# Side-chain requirements for a minibinder against a MaoC-like protein

The surface covered by the binder consists mainly of β-strands and adjoining loops, with a few helical residues at its margin. It belongs to a MaoC-like domain-containing protein from unclassified Candidatus Rokubacteria. The binder, a 66-residue miniprotein, pairs its first strand with a target strand and lays its first helix across the neighbouring surface.

Target sequence: MPRYYFEDFKVGDAWVFGTWSLSKEEMLAFAREHDPQPIHADEAAAARTPFGGVIASGWQTTLRCIRMFVDGLMAETAGLASPGLDELRWHKPVRAGEVISARAEVIEVGESRSRPDRGRVHFLISGVDAGGEPVMSAKGFFFVARRPPAQP

Starting binder: SFDPDLVIILRGVTSEQAQRLAKLIARLLLRGREADVREIFARARAKEGSHSALLEEIFAEFEPLA

Co-folded model of the target and the binder:
């Protein structure tokens, strides 16, 4: 049974889901399969750019943050679906060995008159580096079921 | 890479406080201070109600170590 229902979310609720990092090998493997731009997938080519070496694909940083959001919160939430993201930003490069804190916060809650069994929770999901700067941020909402009524 | 024991729920905090905590955790881990990070998570897990005052205590205690 889920731990969290729609009524359990309030604007300003926040989470820190711990940290993640990527090895160079992980970055290269992901990029070669999914995002093979030379700055992500080719060490020699990337070394010749102003980056001075490979940087992580933004998709990989996003999936790392999303996985932690799922494991830390949404796997225990009565989630129904998400229509997608209304914003995704890759603010700065991520390099091998950097430690990124994954976090989320509730930026809006909305009720549904046409679907009284659920509401909408709008999250800001982000990764924050050791300098306190976001490397990645995403905004999206999830439909979340209301707590079932008590049985008579 | 993912450690489920390093998940905390923060209530009654500002976005700035939450981001400051995320920064502190990352900095402490880079300095090899995993025990301090686990202490922070344990305190946050034990706290009921608002975390705002607790975070100010955590910042005062642990930011000098980062």

All structures and binding effects described here are computed rather than measured. Each trial mutates the incumbent, the best design so far, and is judged against it. Mutations always refer to the binder.

## 1. A22W and K23L

Both mutations lie in the binder's first helix. A22 rests on target V128 and hydrogen-bonds through its backbone to target S101, while K23 lies against target G131 and G132. The double mutant is predicted to be a far weaker binder than the incumbent. It cannot be placed reliably on the target. Tryptophan may be too bulky here, but its effect is not separated from that of K23L.

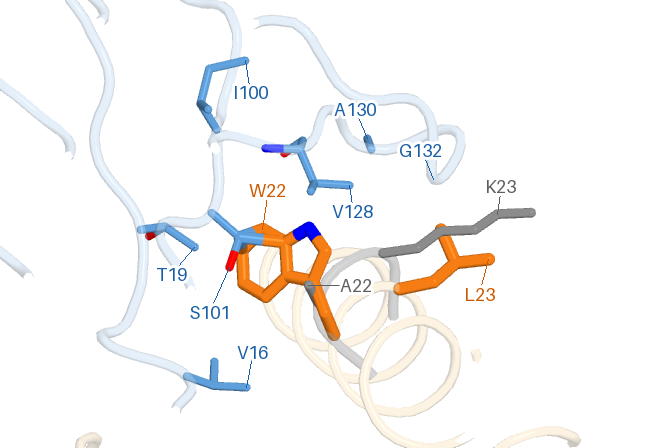
A22W and K23L near target S101, V128 and G132, with old side chains in gray, new ones in orange and target residues in blue. Throughout, dashed lines are the polar contacts of just the one model drawn; the text follows the consensus of the predictions, so the two can differ.

## 2. K23L

Here K23L is made alone, replacing the lysine that covers target G131 and G132. The prediction is a loss for binding, again without a dependable bound structure. Lysine may suit this glycine loop, with its exposed polar backbone, better than a branched hydrocarbon does. The loss is smaller than in trial 1, suggesting that tryptophan adds a penalty of its own.

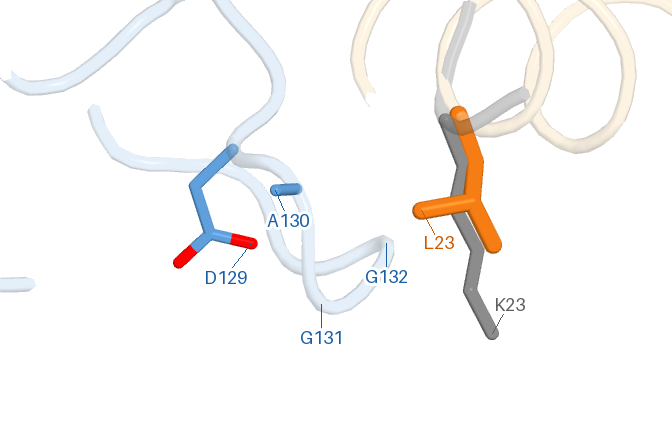
K23L beside the target loop from D129 to G132.

## 3. I9V and L10E

In the binder's first strand, I9 contacts target W15, while L10 both touches target A14 and pairs with its backbone. Under I9V and L10E, predicted affinity moves downward. The bound arrangement is uncertain. Valine may cover less of the tryptophan, and glutamate may bring charge to a nonpolar contact, but neither mutation can be blamed individually.

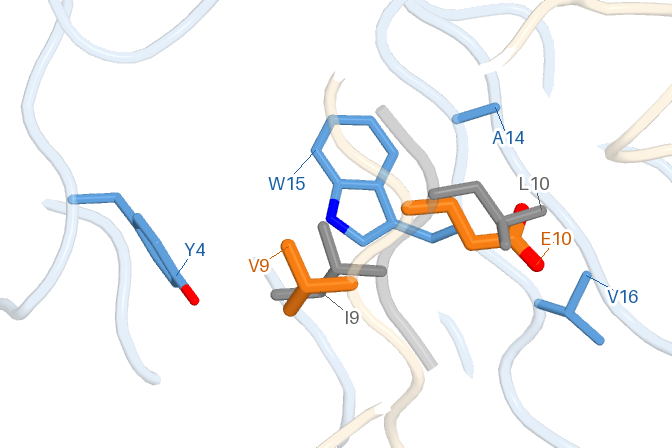
I9V and L10E with target A14, W15 and V16.

## 4. Q19Y

Binder Q19, in the first helix, leans on target V128 and hydrogen-bonds to the backbone of target G132. The Q19Y variant is modelled as about equally effective, and glutamine stays. Tyrosine keeps the V128 contact, lies against target R103 and hydrogen-bonds to target R103 and S126. These interactions plausibly compensate for the lost bond to G132.

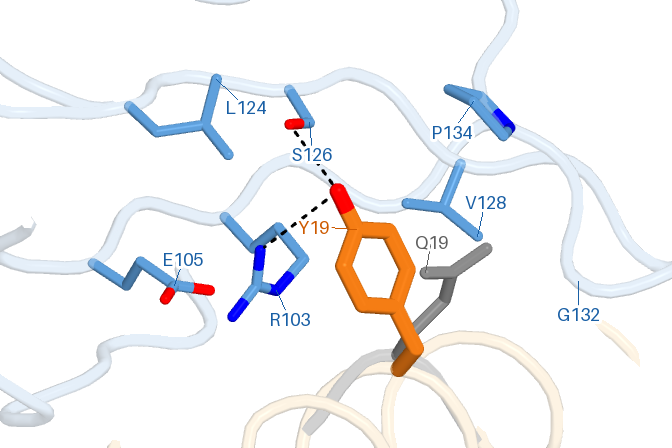
Q19Y among target R103, S126, V128 and G132.

## 5. A26F

A26F puts an aromatic ring on the first helix, where the alanine methyl group meets target A130. The computed result is a large loss for binding. No reliable complex emerges, so the cause can only be inferred: the helix probably sits too close to the target here to accommodate a phenyl ring.

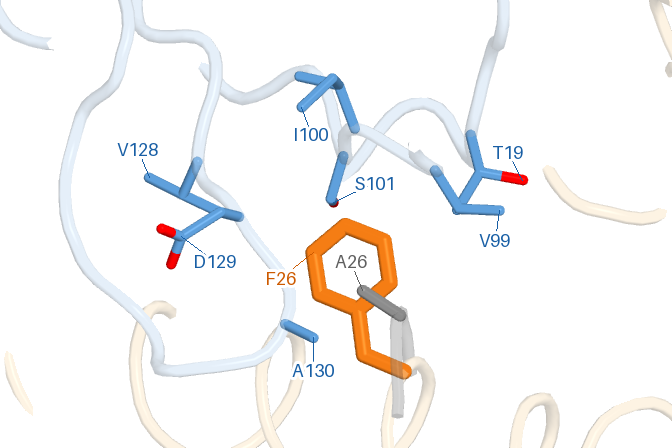
A26F with target V99, S101 and A130.

## 6. R11H

Binder R11, in the loop after the first strand, forms a salt bridge with target D13. Under R11H, predicted affinity hardly moves, and the incumbent stands. Histidine hydrogen-bonds to the same aspartate, which suggests that a polar partner serves about as well at this position as a full positive charge.

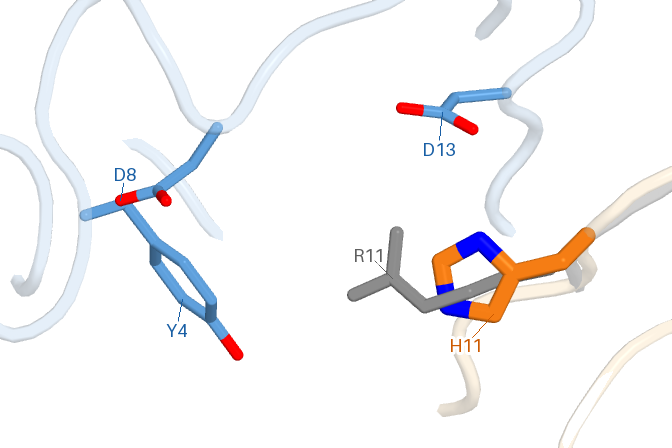
R11H near target Y4, D8 and D13.

## 7. I8V

I8V shortens a first-strand residue whose backbone pairs with that of target V16. This variant is predicted to be a stronger binder and becomes the incumbent. Valine keeps the same backbone hydrogen bonding, so the contacts do not explain the gain. The smaller side chain, still β-branched and well suited to a strand, may simply fit more easily.

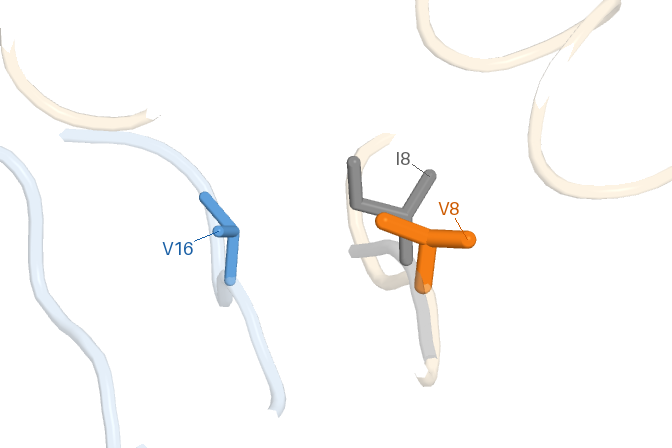
I8V opposite target V16.

## 8. L30E

Binder L30, late in the first helix, makes a hydrophobic contact with target V99. L30E amounts to a large predicted loss for binding. Glutamate still reaches V99, but binder A26 loses the contact it has with that valine in the incumbent, and the backbone bond from binder A22 to target S101 disappears. A carboxylate against a nonpolar surface is probably costly to desolvate and may displace the helix.

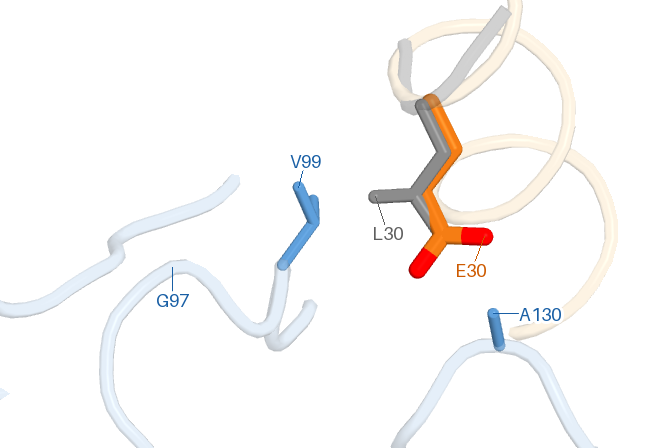
L30E with target G97, V99 and A130.

## 9. F2W

In the binder's N-terminal loop, F2 rests against target D71 and G72. Under F2W, modelled affinity stays about level, so the mutation is not kept. Tryptophan only grazes target M68 and D71. That looser packing costs so little suggests that this position contributes modestly.

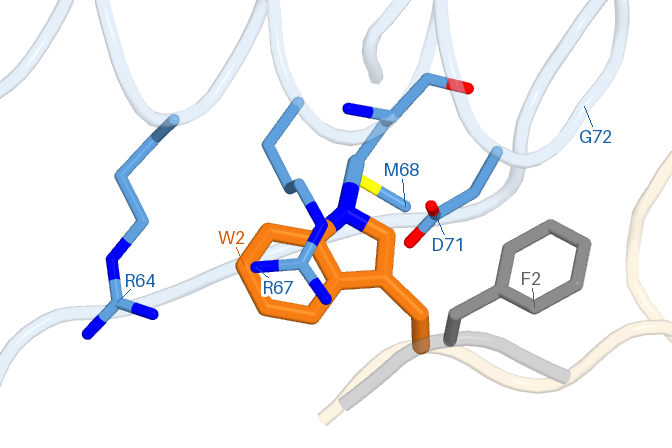
F2W near target M68, D71 and G72.

## 10. A18T

Binder A18, in the first helix, makes only glancing contact with target A14 and R103. The A18T variant is computed to bind more strongly and is carried forward with I8V. Threonine forms a hydrogen bond to R103. Its hydroxyl probably accounts for the gain by offering the arginine a polar partner that a methyl group cannot.

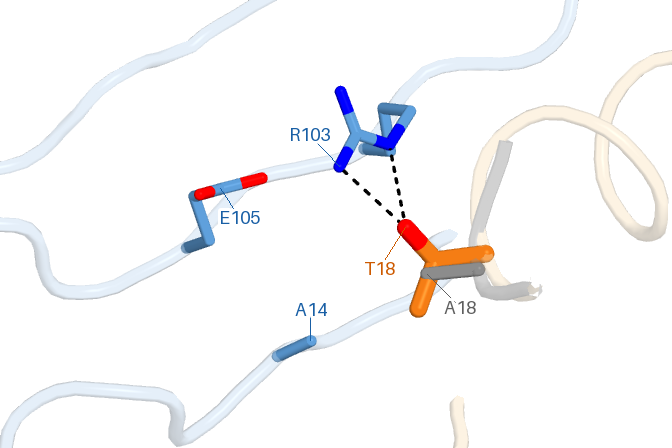
A18T with target A14, R103 and E105.

## 11. V7Q

V7, in the binder's first strand, sits against target F17 and G72. V7Q registers as a predicted loss for binding. Glutamine touches the same residues, so the difference probably lies in its chemistry: a flexible amide is a poorer match than valine for the phenylalanine ring, and it favours strand geometry less.

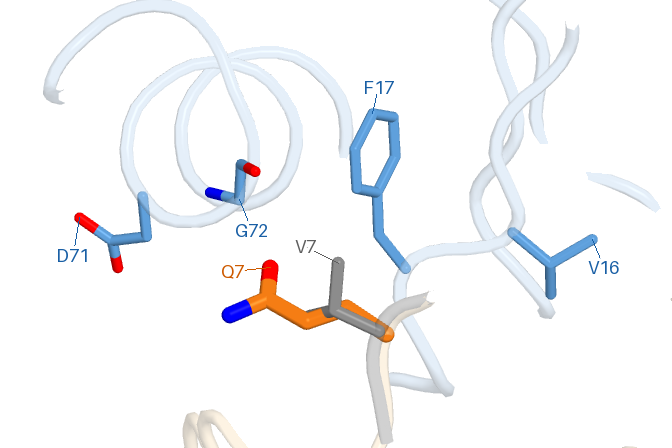
V7Q beside target F17 and G72.

## 12. Q19F

Q19F replaces the first-helix glutamine that contacts target V128 and bonds to the backbone of target G132. Predicted affinity moves sharply downward. The ring touches target R103, S126, V128 and P134, but cannot replace the glutamine's hydrogen bond, and binder A22 loses its bond to target S101. Tyrosine is tolerated in trial 4, albeit in an earlier incumbent, so missing polarity is a likelier cause than ring size.

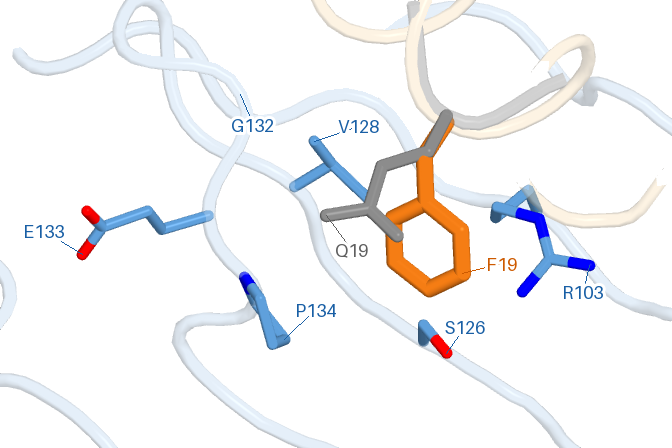
Q19F among target R103, S126, V128 and P134.

## 13. L6D

Binder L6, just before the first strand, pairs through its backbone with target G18. The L6D variant is expected to be a much weaker binder. That pairing is lost, and aspartate merely brushes target V16, F17 and G18. Elsewhere, binder I9, L21 and F41 gain contacts with target Y4, V16 and G18 respectively, while binder A22 loses its bond to target S101. Aspartate, charged and a poor strand former, may fray the pairing and shift the whole binder.

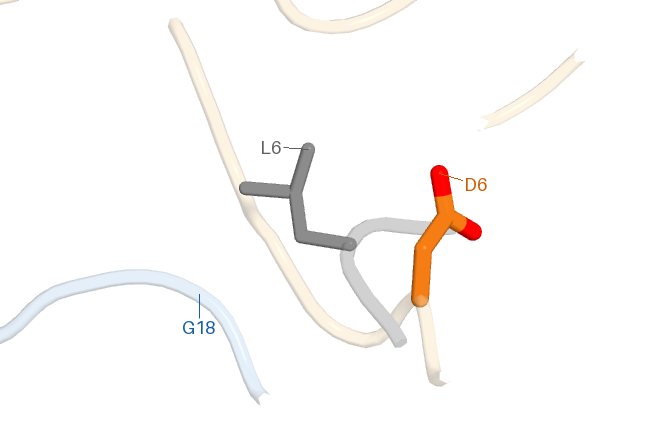
L6D next to target G18.

## 14. I25V and A26L

In the first helix, binder I25 lightly touches target V16, T19 and S101, and binder A26 meets target V99 and A130. Together, I25V and A26L are a large computed loss for binding. Binder V25 has no persistent target contact, while L26 adds target D129 to the alanine's partners. Binder R11 gains contacts with target D8 and D13, and binder L21 with target V16, but binder L29 leaves target T19 and V99. Leucine may wedge this end of the helix away, although I25V could also contribute.

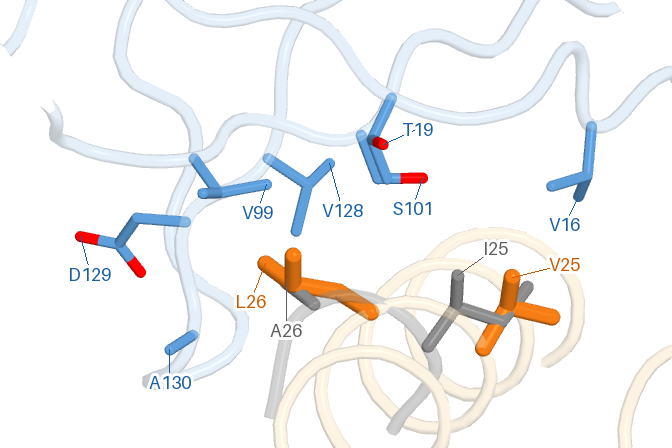
I25V and A26L with target T19, V99, D129 and A130.

## 15. A26V

A26V places a compact branched side chain where the helix alanine contacts target V99 and A130. Predicted affinity moves upward, and the variant becomes the incumbent. Valine retains those partners and adds target I100 and S101, although binder A22 loses its bond to S101 and binder L29 its contact with V99. Valine appears to fill a shallow space that phenylalanine, and possibly leucine, overfills.

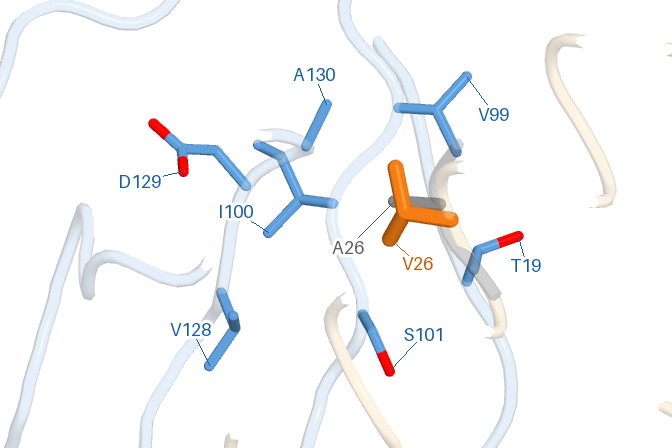
A26V against target V99, I100, S101 and A130.

## 16. I9R

I9R introduces a positive charge into the first strand, where isoleucine lies on target W15. The variant is predicted to be a stronger binder and is retained. Arginine preserves the W15 contact while forming a salt bridge with target D13 and a hydrogen bond to the backbone of target D8. Its long stem probably stands in for isoleucine while its charged tip reaches polar groups beyond.

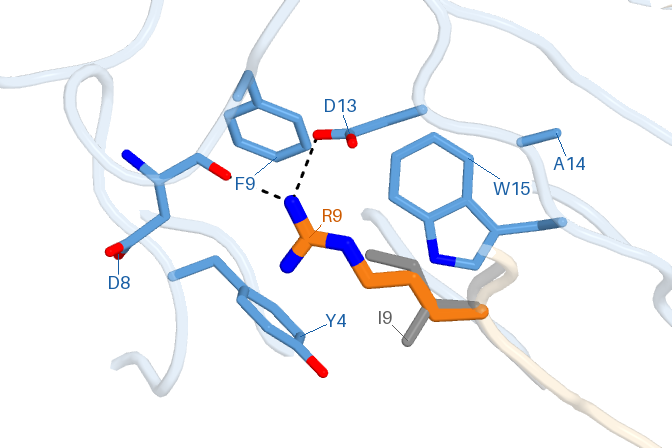
I9R with target D8, D13 and W15.

## 17. F2Y

F2Y adds a hydroxyl to the N-terminal loop residue that touches target D71 and G72. The change is essentially neutral for predicted binding, and phenylalanine remains. Tyrosine keeps only the D71 contact. As with F2W, the choice of aromatic ring seems to matter little.

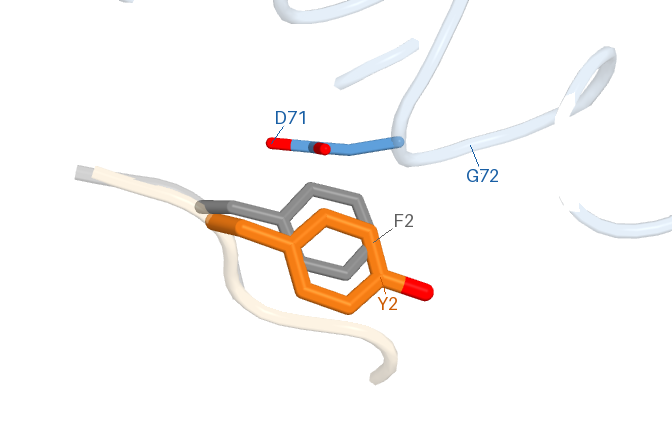
F2Y beside target D71 and G72.

## 18. A22Q and L29S

Both mutations make the first helix more polar. In the incumbent, A22 rests on target V128 and L29 on target T19. Under the pair, modelled affinity rises, and both are kept. Binder Q22 lies against target S101, R103 and V128, hydrogen-bonding to R103 and to both the side chain and backbone of S101. Binder S29 only skims target T19 and V99. Binder V26 gains contact with target D129 and binder F41 with target F17, while binder L10 and T18 cease to pack against target A14. The glutamine's polar network is a plausible source of the gain, but neither mutation is tested alone.

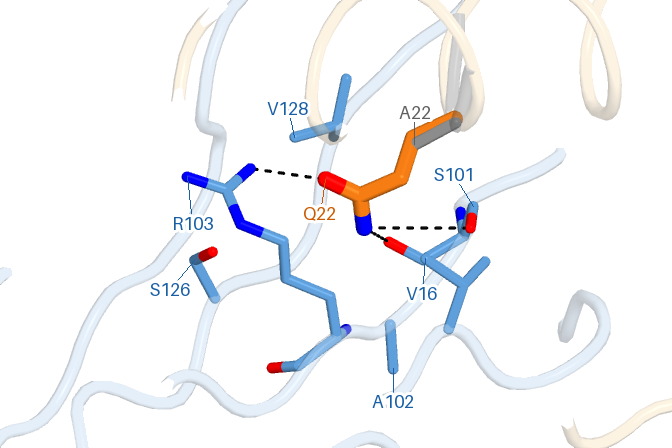
A22Q with target S101, R103 and V128.

## What the target wants from a binder

The best design carries I8V, I9R, A18T, A22Q, A26V and L29S. It is predicted to bind far better than the start, with a confidently modelled interface.

Final binder: SFDPDLVVRLRGVTSEQTQRLQKLIVRLSLRGREADVREIFARARAKEGSHSALLEEIFAEFEPLA

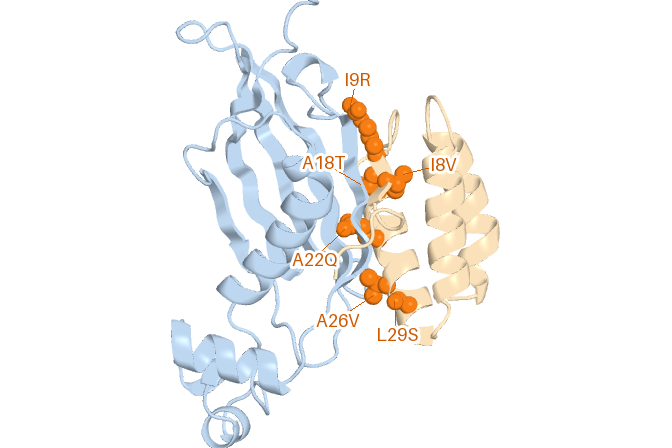
The final complex, with the target in pale blue, the binder in pale orange and side chains that differ from the start as orange spheres.

Along the binder's strand, the predictions favour intact backbone pairing from positions 6, 8 and 10 to target G18, V16 and A14. They prefer valine over glutamine at 7, against target F17, and valine over isoleucine at 8. At 9 they favour arginine, which both covers target W15 and reaches target D13.

Along the helix, they favour hydrogen-bonding side chains near target S101, R103 and G132: threonine at binder position 18, glutamine or tyrosine at 19, and glutamine at 22 together with serine at 29. Near target V99 and A130 the preference turns nonpolar, with a compact valine at binder position 26 and leucine at 30. Binder S15, R27 and F41 also contact the target but are not varied, while positions 2 and 11 tolerate the related residues tried.

The predictions disfavour acidic residues at binder positions 6 and 30, leucine in place of lysine at 23, and large rings at 26 and probably 22. They also disfavour phenylalanine at 19, where broader contact does not appear to make up for lost hydrogen bonding.